# Minibinder substitutions against the bacterial major cold shock protein

The starting design is a helical minibinder of 90 residues that lies with its second and third helices across an aromatic strand face of the target, the bacterial major cold shock protein.

Target sequence: MFYRFTFRKIRFTILSKGNKYIMANGTVKWFNATKGFGFITSEDGQDLFAHFSSIQSDGFKSLDEDQKVEFDVEVGQRGPQAVNITKA

Starting binder sequence: SEIEKEIKKLKKEIIKEVKKMVKKYKKALKKGESPVEIGNKILDERDEMAEELERKMNKYSEKNPEKIERLIRFNNKLVSKVLEIILKNQ

Computed backbone of the complex, before any changes:
Amino acid sequence: MFYRFTFRKIRFTILSKGNKYIMANGTVKWFNATKGFGFITSEDGQDLFAHFSSIQSDGFKSLDEDQKVEFDVEVGQRGPQAVNITKA
Amino acid sequence: SEIEKEIKKLKKEIIKEVKKMVKKYKKALKKGESPVEIGNKILDERDEMAEELERKMNKYSEKNPEKIERLIRFNNKLVSKVLEIILKNQ
């Protein structure tokens, strides 16, 4: 029961808790610099949407494929997103 | 073997569902549904499909766990292509 619900229940638990933040590490799956979004794969294998505005950078807000990152998870009405994204 | 025939059948079903997802979410994107919402819906469907595969393959789980894991990875890889088709190059 605990493991069966880990991926799906963690997603639903994050969504049901609203703005719960979880410090995580991961790798950029891909990032579309023109559209300003992409996806990050966390170390536990979850994929998270990443918007360019959440990248912590002084002037250049982009991510490279396979870039290692640290981030928090913010759960909103549209589901989880990676926020406070820093290049590791 | 019987498990390999079942895996082949399930792979064909996964491919069929993925083609439906591409068509469905291309329409959603054109209607103005947000990329974050579309992306999260695709990932939810991936996880639901993986759970169904595990249920269908449960009778093989003691003797052939690695084959089930490879089928789940095939499912997850293929659905992740939906993210790329719909969202990466738009």
């Amino acid at each position: 029961m605990f493991y069966r619900f880990t991926f799906r229940k963690i997603r639903f638990t994050i969504l049901s808790k609203g703005n719960k933040y979880i410090m995580a590490n991961g790798t950029v799956k891909w990032f579309n610099a023109t559209k300003g979004f992409g996806f990050i794969t966390s170390e536990d294998g979850q994929d998270l949407f990443a918007h360019f505005s959440s990248i912590q950078s002084d002037g250049f807000k982009s991510l490279d494929e396979d870039q290692k990152v640290e981030f928090d998870v913010e759960v909103g009405q549209r589901g989880p997103q990676a926020v406070n994204i820093t290049k590791a | 073997s019987e498990i390999e025939k079942e895996i082949k059948k399930l792979k064909k079903e996964i491919i069929k569902e993925v083609k439906k997802m591409v068509k469905k979410y291309k329409k959603a994107l054109k209607k103005g549904e947000s990329p974050v919402e579309i992306g999260n819906k695709i990932l939810d469907e991936r996880d639901e499909m993986a759970e169904e595969l595990e249920r269908k393959m449960n009778k093989y789980s003691e003797k052939n766990p690695e084959k089930i894991e490879r089928l789940i990875r095939f499912n997850n890889k293929l659905v992740s292509k939906v993210l790329e088709i719909i969202l990466k190059n738009q």

From helix 2, binder Pro35, Val36 and Leu43 cover a strip that includes target Phe37, Phe49 and Phe39. Binder Asn40 hydrogen-bonds to the backbone of target Arg78 and Pro80, and binder Arg46 forms a salt bridge with target Asp47. From helix 3, binder Leu83, Leu87 and Lys88 rest on the patch formed by target Trp30, Phe37 and Phe39.

All structures here are predicted, and every effect comes from comparing computed interfaces rather than from measurement. Each mutant is built on and compared with the template, the best design up to that point. Substitutions always refer to the binder.

Mutant 1. The substitution p.Leu43Tyr replaces a helix 2 leucine that packs against target Phe39 and Asp47. The modelled interface deteriorates sharply, and the starting design remains the template. No reliable pose emerges for the mutant. A long, rigid phenol ring may fit poorly where the branched leucine sits.

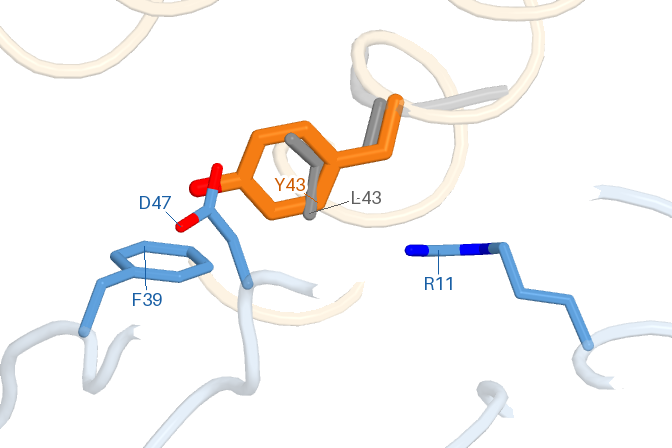
Close-up of p.Leu43Tyr overlaid on the template pose near target Arg11, Phe39 and Asp47, with the old side chain gray, the new one orange and target residues blue. The close-ups each come from a single predicted structure, whose polar contacts are dashed; the text goes by what most predictions agree on, which may be fewer bonds.

Mutant 2. This mutant combines p.Leu43Ala, p.Glu48Lys, p.Glu54Asp and p.Leu83Phe. Both leucines touch target Phe39, while binder Glu48 has no steady partner and Glu54 only grazes target Arg4. The set causes a large deterioration in the modelled interface and is dropped. The binder's placement becomes uncertain. Shrinking one leucine and enlarging the other could spoil the fit over Phe39, but the four effects cannot be separated.

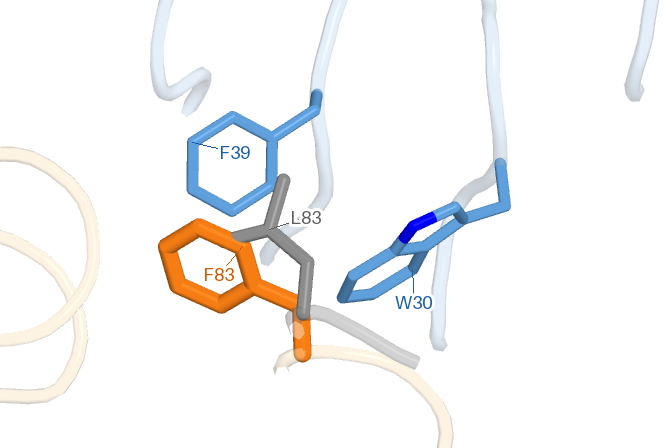
The p.Leu83Phe substitution overlaid on the template pose, with target Trp30 and Phe39.

Mutant 3. With p.Leu43Phe, the leucine lying on target Phe39 and Asp47 becomes a nonpolar aromatic residue. Here the modelled interface deteriorates greatly, with no dependable pose. Since phenylalanine lacks the hydroxyl of tyrosine and also fares badly, the likely problem is the ring's size or shape.

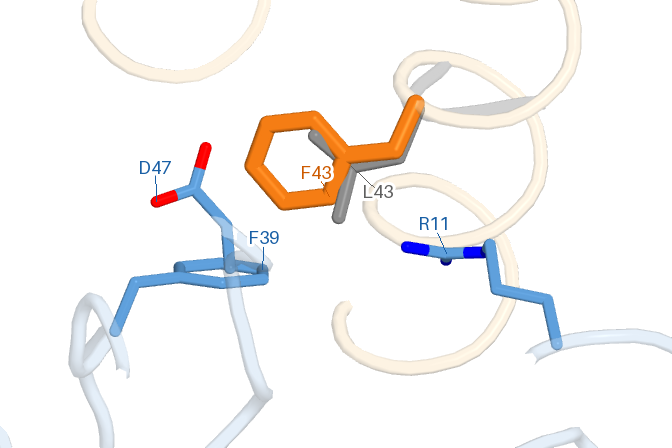
The p.Leu43Phe substitution overlaid on the template pose, with target Arg11, Phe39 and Asp47.

Mutant 4. The substitution p.Ser80Asp changes a helix 3 serine that only brushes target Lys29 and Asp47. The modelled interface improves greatly, and this mutant becomes the template. Binder Asp80 packs against target Lys29 and forms a salt bridge with it. Like charges also draw close, binder Asp80 to target Asp47 and binder Arg46 to target Lys29. The new ion pair, at the edge of the aromatic patch, probably outweighs these repulsions.

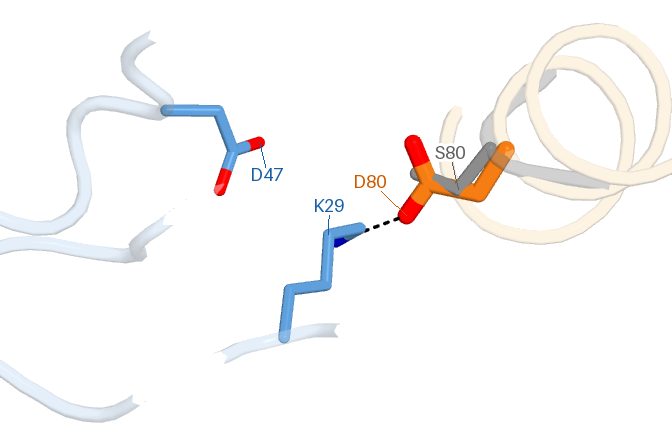
The p.Ser80Asp substitution, with target Lys29 and Asp47.

Mutant 5. In p.Ile72Tyr, the residue replaced is a helix 3 isoleucine with no steady target contact. A steep deterioration of the modelled interface follows, so the template keeps Ile72. The mutant has no trustworthy pose, and the contacts do not explain why.

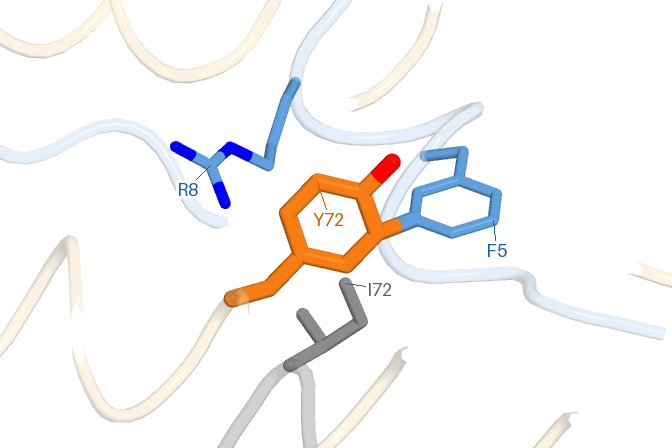
The p.Ile72Tyr substitution, with target Phe5 and Arg8.

Mutant 6. The substitution p.Leu83Met alters a leucine that, in the current template, packs on both target Trp30 and Phe39. The modelled interface deteriorates severely, and the prediction cannot place the binder with confidence. Methionine is also hydrophobic, but it is unbranched and more flexible, which suggests that the shape of leucine matters against these rings.

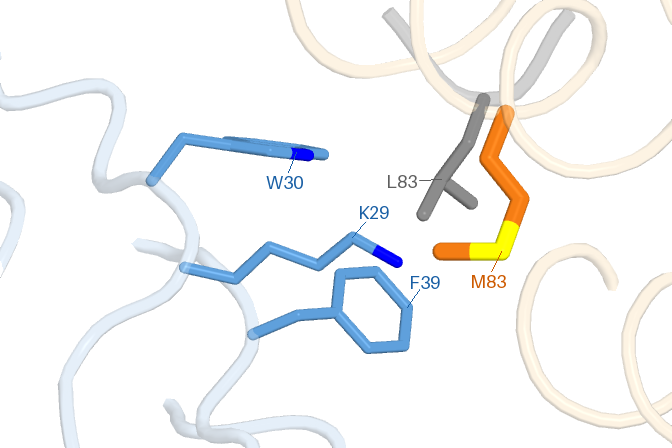
The p.Leu83Met substitution, with target Lys29, Trp30 and Phe39.

Mutant 7. Here p.Ser34Glu, p.Asn40Met, p.Ile72Val and p.Leu87Met come together. Binder Ser34 skims target Arg78, Asn40 bonds to the backbone of target Arg78 and Pro80, Ile72 has no regular partner, and Leu87 packs on target Trp30, Phe37 and Phe39. The modelled interface deteriorates by a wide margin, leaving the template as it is. No clear pose is found. Methionine cannot reproduce the hydrogen bonds of an amide, which may contribute, though no substitution is isolated.

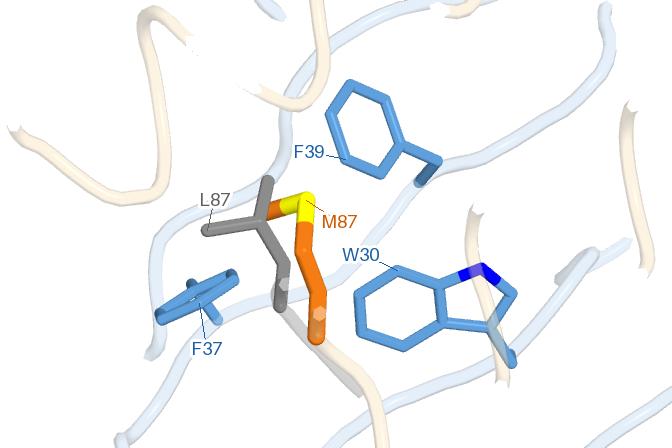
The p.Leu87Met substitution, with target Trp30, Phe37 and Phe39.

Mutant 8. With p.Leu83Asn, the leucine against target Trp30 and Phe39 gives way to an amide of similar outline. The result is a major deterioration of the modelled interface, without a settled pose. A polar group is costly to bury against aromatic rings, so this position probably needs nonpolar character as well as the shape of leucine.

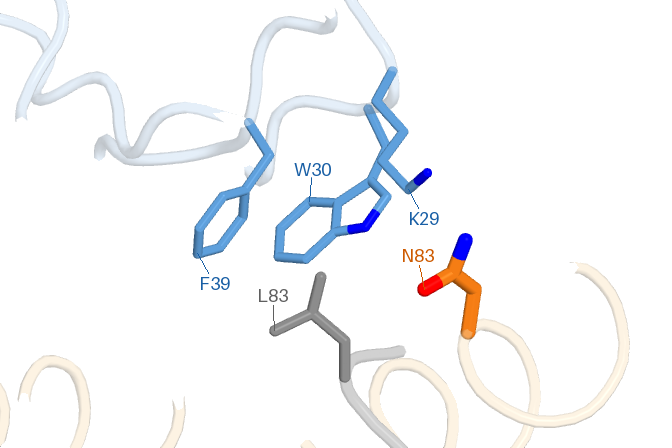
The p.Leu83Asn substitution overlaid on the template pose, with target Lys29, Trp30 and Phe39.

Mutant 9. The substitution p.Pro35Met replaces the proline at the start of helix 2, which sits on target Phe37 and Phe49. The modelled interface deteriorates heavily, and Pro35 stays. The docking is too uncertain to assign new contacts. Proline may serve both to fix the start of the helix and to offer the phenylalanines a compact surface, which a long, mobile side chain would not do.

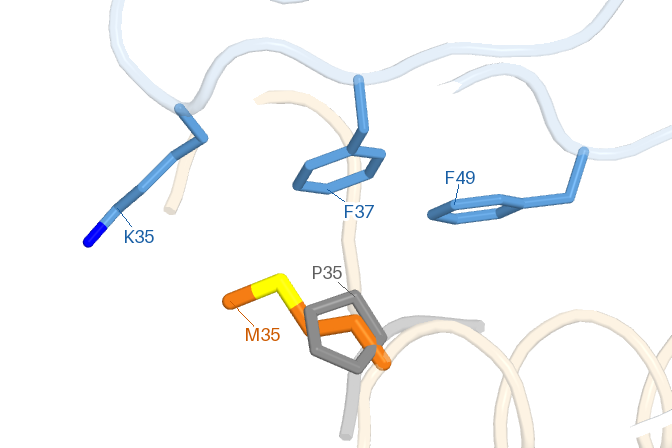
The p.Pro35Met substitution, with target Lys35, Phe37 and Phe49.

Mutant 10. In p.Asn40Thr, threonine replaces the asparagine that hydrogen-bonds to the backbone of target Arg78 and Pro80. This brings a large deterioration in the modelled interface, and the mutant is set aside. Binder Thr40 keeps the bond to Arg78 but loses the one to Pro80, and binder Asp44 no longer packs on target Lys9. A short hydroxyl side chain probably cannot span the backbone groups that the amide reaches.

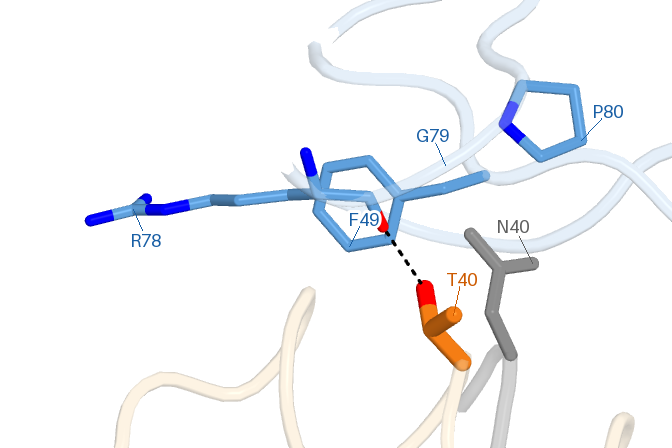
The p.Asn40Thr substitution, with target Phe49, Arg78, Gly79 and Pro80.

Mutant 11. This mutant carries p.Leu43Arg, p.Asp44Trp, p.Lys88Tyr and p.Asn89Tyr. Binder Leu43 touches target Phe39 and Asp47, and Asp44 leans on target Lys9. Binder Lys88 packs on target Trp30 and makes a backbone hydrogen bond to Asn32, while binder Asn89 has no steady contact. With all four in place, the modelled interface deteriorates drastically and no credible pose remains. Losing Leu43 is a plausible cause, but the three new aromatic rings could also contribute.

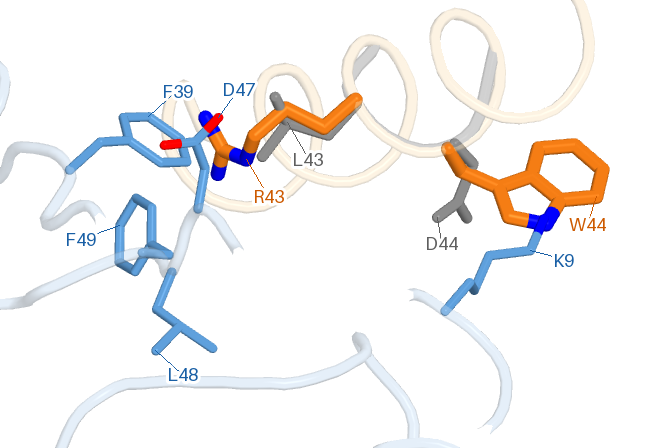
The p.Leu43Arg and p.Asp44Trp substitutions overlaid on the template pose, with target Lys9, Phe39, Asp47 and Phe49.

Mutant 12. The substitution p.Leu43Lys puts a positive charge where leucine meets target Phe39 and Asp47. The modelled interface deteriorates sharply, and the binder finds no well-defined position. Although lysine could in principle pair with Asp47, this result and those for the aromatic replacements suggest that the site favors a compact nonpolar side chain.

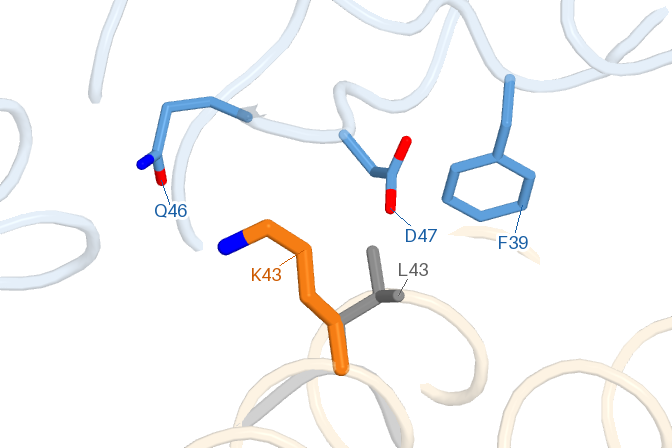
The p.Leu43Lys substitution overlaid on the template pose, with target Phe39, Gln46 and Asp47.

Mutant 13. With p.Gly39Leu, a side chain is added to a helix 2 glycine that makes only glancing contact with target Phe39. The deterioration in the modelled interface is large, so the glycine is retained. The predicted placement is unreliable. Glycine probably lets the helix lie close to the target, leaving no room for leucine.

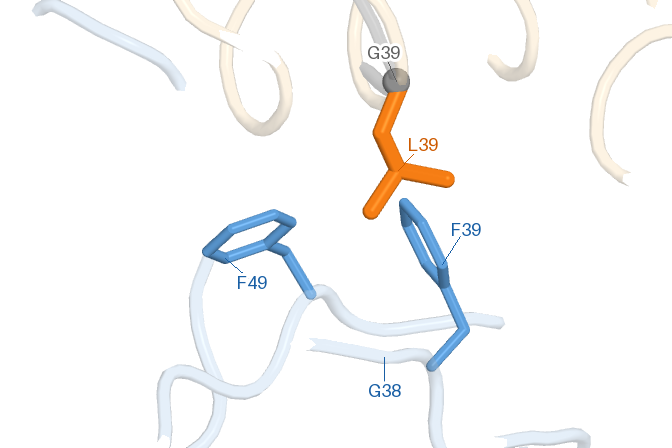
The p.Gly39Leu substitution overlaid on the template pose, with target Gly38, Phe39 and Phe49.

Mutant 14. In p.Leu83His, an imidazole ring replaces the leucine resting on target Trp30 and Phe39. The modelled interface deteriorates greatly, with no secure pose. Histidine is flat and partly polar, so, like methionine and asparagine, it presumably fails to reproduce the branched hydrocarbon surface of leucine.

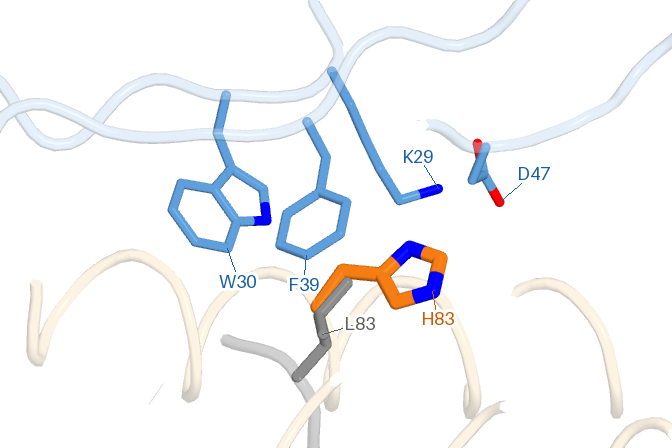
The p.Leu83His substitution overlaid on the template pose, with target Lys29, Trp30, Phe39 and Asp47.

Mutant 15. The substitution p.Asp47Thr changes the binder's own Asp47, a helix 2 residue in faint contact with target Arg8. A severe deterioration of the modelled interface rules this mutant out, and its pose is uncertain. Losing a negative charge near the arginine may matter, as may putting a beta-branched residue in a helix, but so slight a contact does not account for the size of the effect.

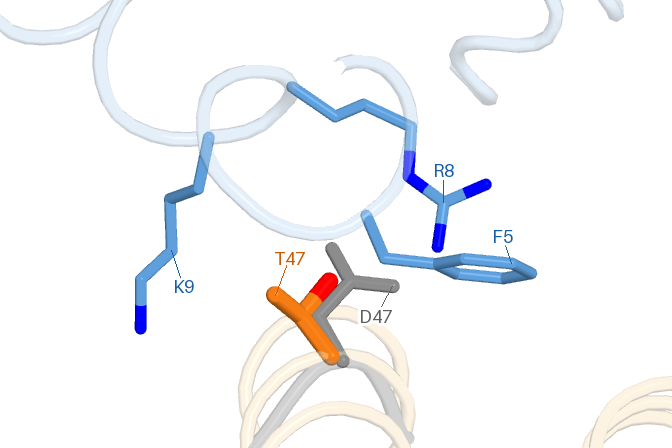
The p.Asp47Thr substitution overlaid on the template pose, with target Phe5, Arg8 and Lys9.

Mutant 16. With p.Ile72Arg, a long cationic side chain replaces an isoleucine that has no consistent target partner. The modelled interface deteriorates steeply, and the template is unchanged. Binder Arg72 makes no steady contact either, but the pose shifts and binder Asp44 loses its packing on target Lys9. As with tyrosine here, the effect may be indirect, perhaps through the packing of the binder's own helices.

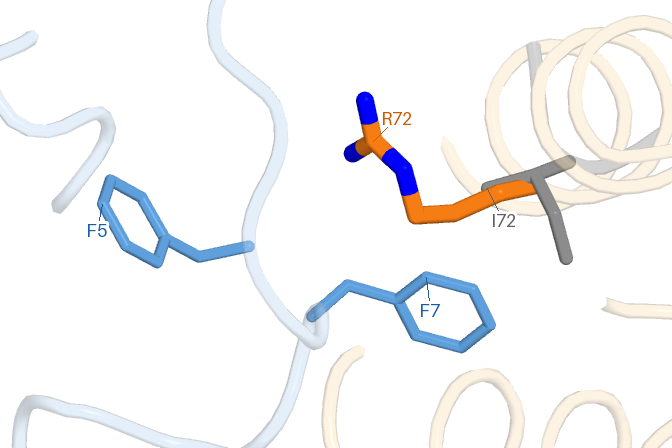
The p.Ile72Arg substitution, with target Phe5 and Phe7.

Mutant 17. The substitution p.Val36Tyr enlarges a helix 2 residue that packs on target Phe49, Arg78 and Gln81. The modelled interface improves clearly, and this mutant, which retains Asp80, becomes the template. Binder Tyr36 keeps the valine's partners, adds packing on target Gly79 and hydrogen-bonds to that glycine's backbone. Binder Asp47 also comes to rest on target Arg8. There appears to be room beside this loop for a ring, with exposed backbone to satisfy its polar tip.

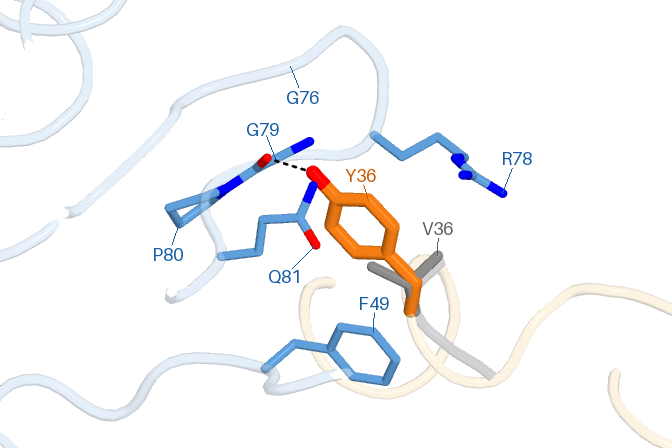
The p.Val36Tyr substitution, with target Phe49, Arg78, Gly79 and Gln81.

Mutant 18. This mutant combines p.Glu37Ser, p.Ala50Gly, p.Asn64Asp and p.Asn76Lys. Binder Glu37 packs on target Arg78, and the other three have no steady target contact. Together they give a clear improvement in the modelled interface, and all four are carried forward. Binder Ser37 still packs on Arg78, Gly50 and Asp64 make no steady contact, and Lys76 lies near the like charge of target Lys29. Target Arg8 loses its hydrogen bond with binder Asn40, its packing with Leu43 and its salt bridge with Asp44. These contacts do not explain the gain, and no single substitution can be credited.

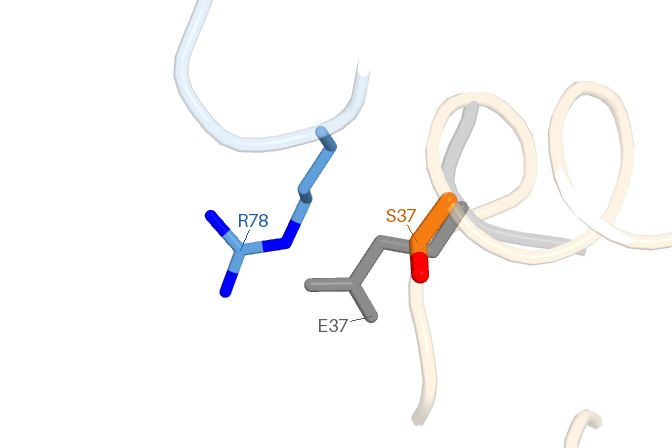
The p.Glu37Ser substitution, with target Arg78.

The best design overall is mutant 18, which carries p.Val36Tyr, p.Glu37Ser, p.Ala50Gly, p.Asn64Asp, p.Asn76Lys and p.Ser80Asp. Its interface is confidently predicted and greatly improved over that of the starting design.

Final binder sequence: SEIEKEIKKLKKEIIKEVKKMVKKYKKALKKGESPYSIGNKILDERDEMGEELERKMNKYSEKDPEKIERLIRFNKKLVDKVLEIILKNQ

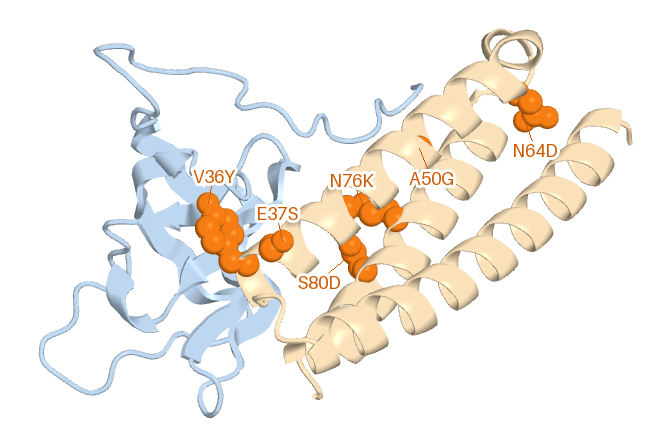
The whole final complex, with the target pale blue, the binder pale orange and the side chains that differ from the start as orange spheres.

Against this target, the predictions favor compact nonpolar side chains over the aromatic face of Trp30, Phe37, Phe39 and Phe49. Binder Pro35, Leu43, Leu83 and Leu87 supply them, with Gly39 apparently allowing a close approach. Aromatic or charged replacements at binder position 43 are disfavored, as are polar residues and even methionine at 83, methionine at 35 and added bulk at 39. Leu87 is changed only in combination, so its importance is inferred from its contacts.

Around that core, the predictions favor specific polar partners: aspartate at binder position 80 for target Lys29, asparagine at 40 for the backbone of target Arg78 and Pro80, and tyrosine at 36 to pack along the loop and bond to target Gly79. They also favor keeping binder Asp47 and Ile72, where replacements are costly in the models even though direct contact is light or absent.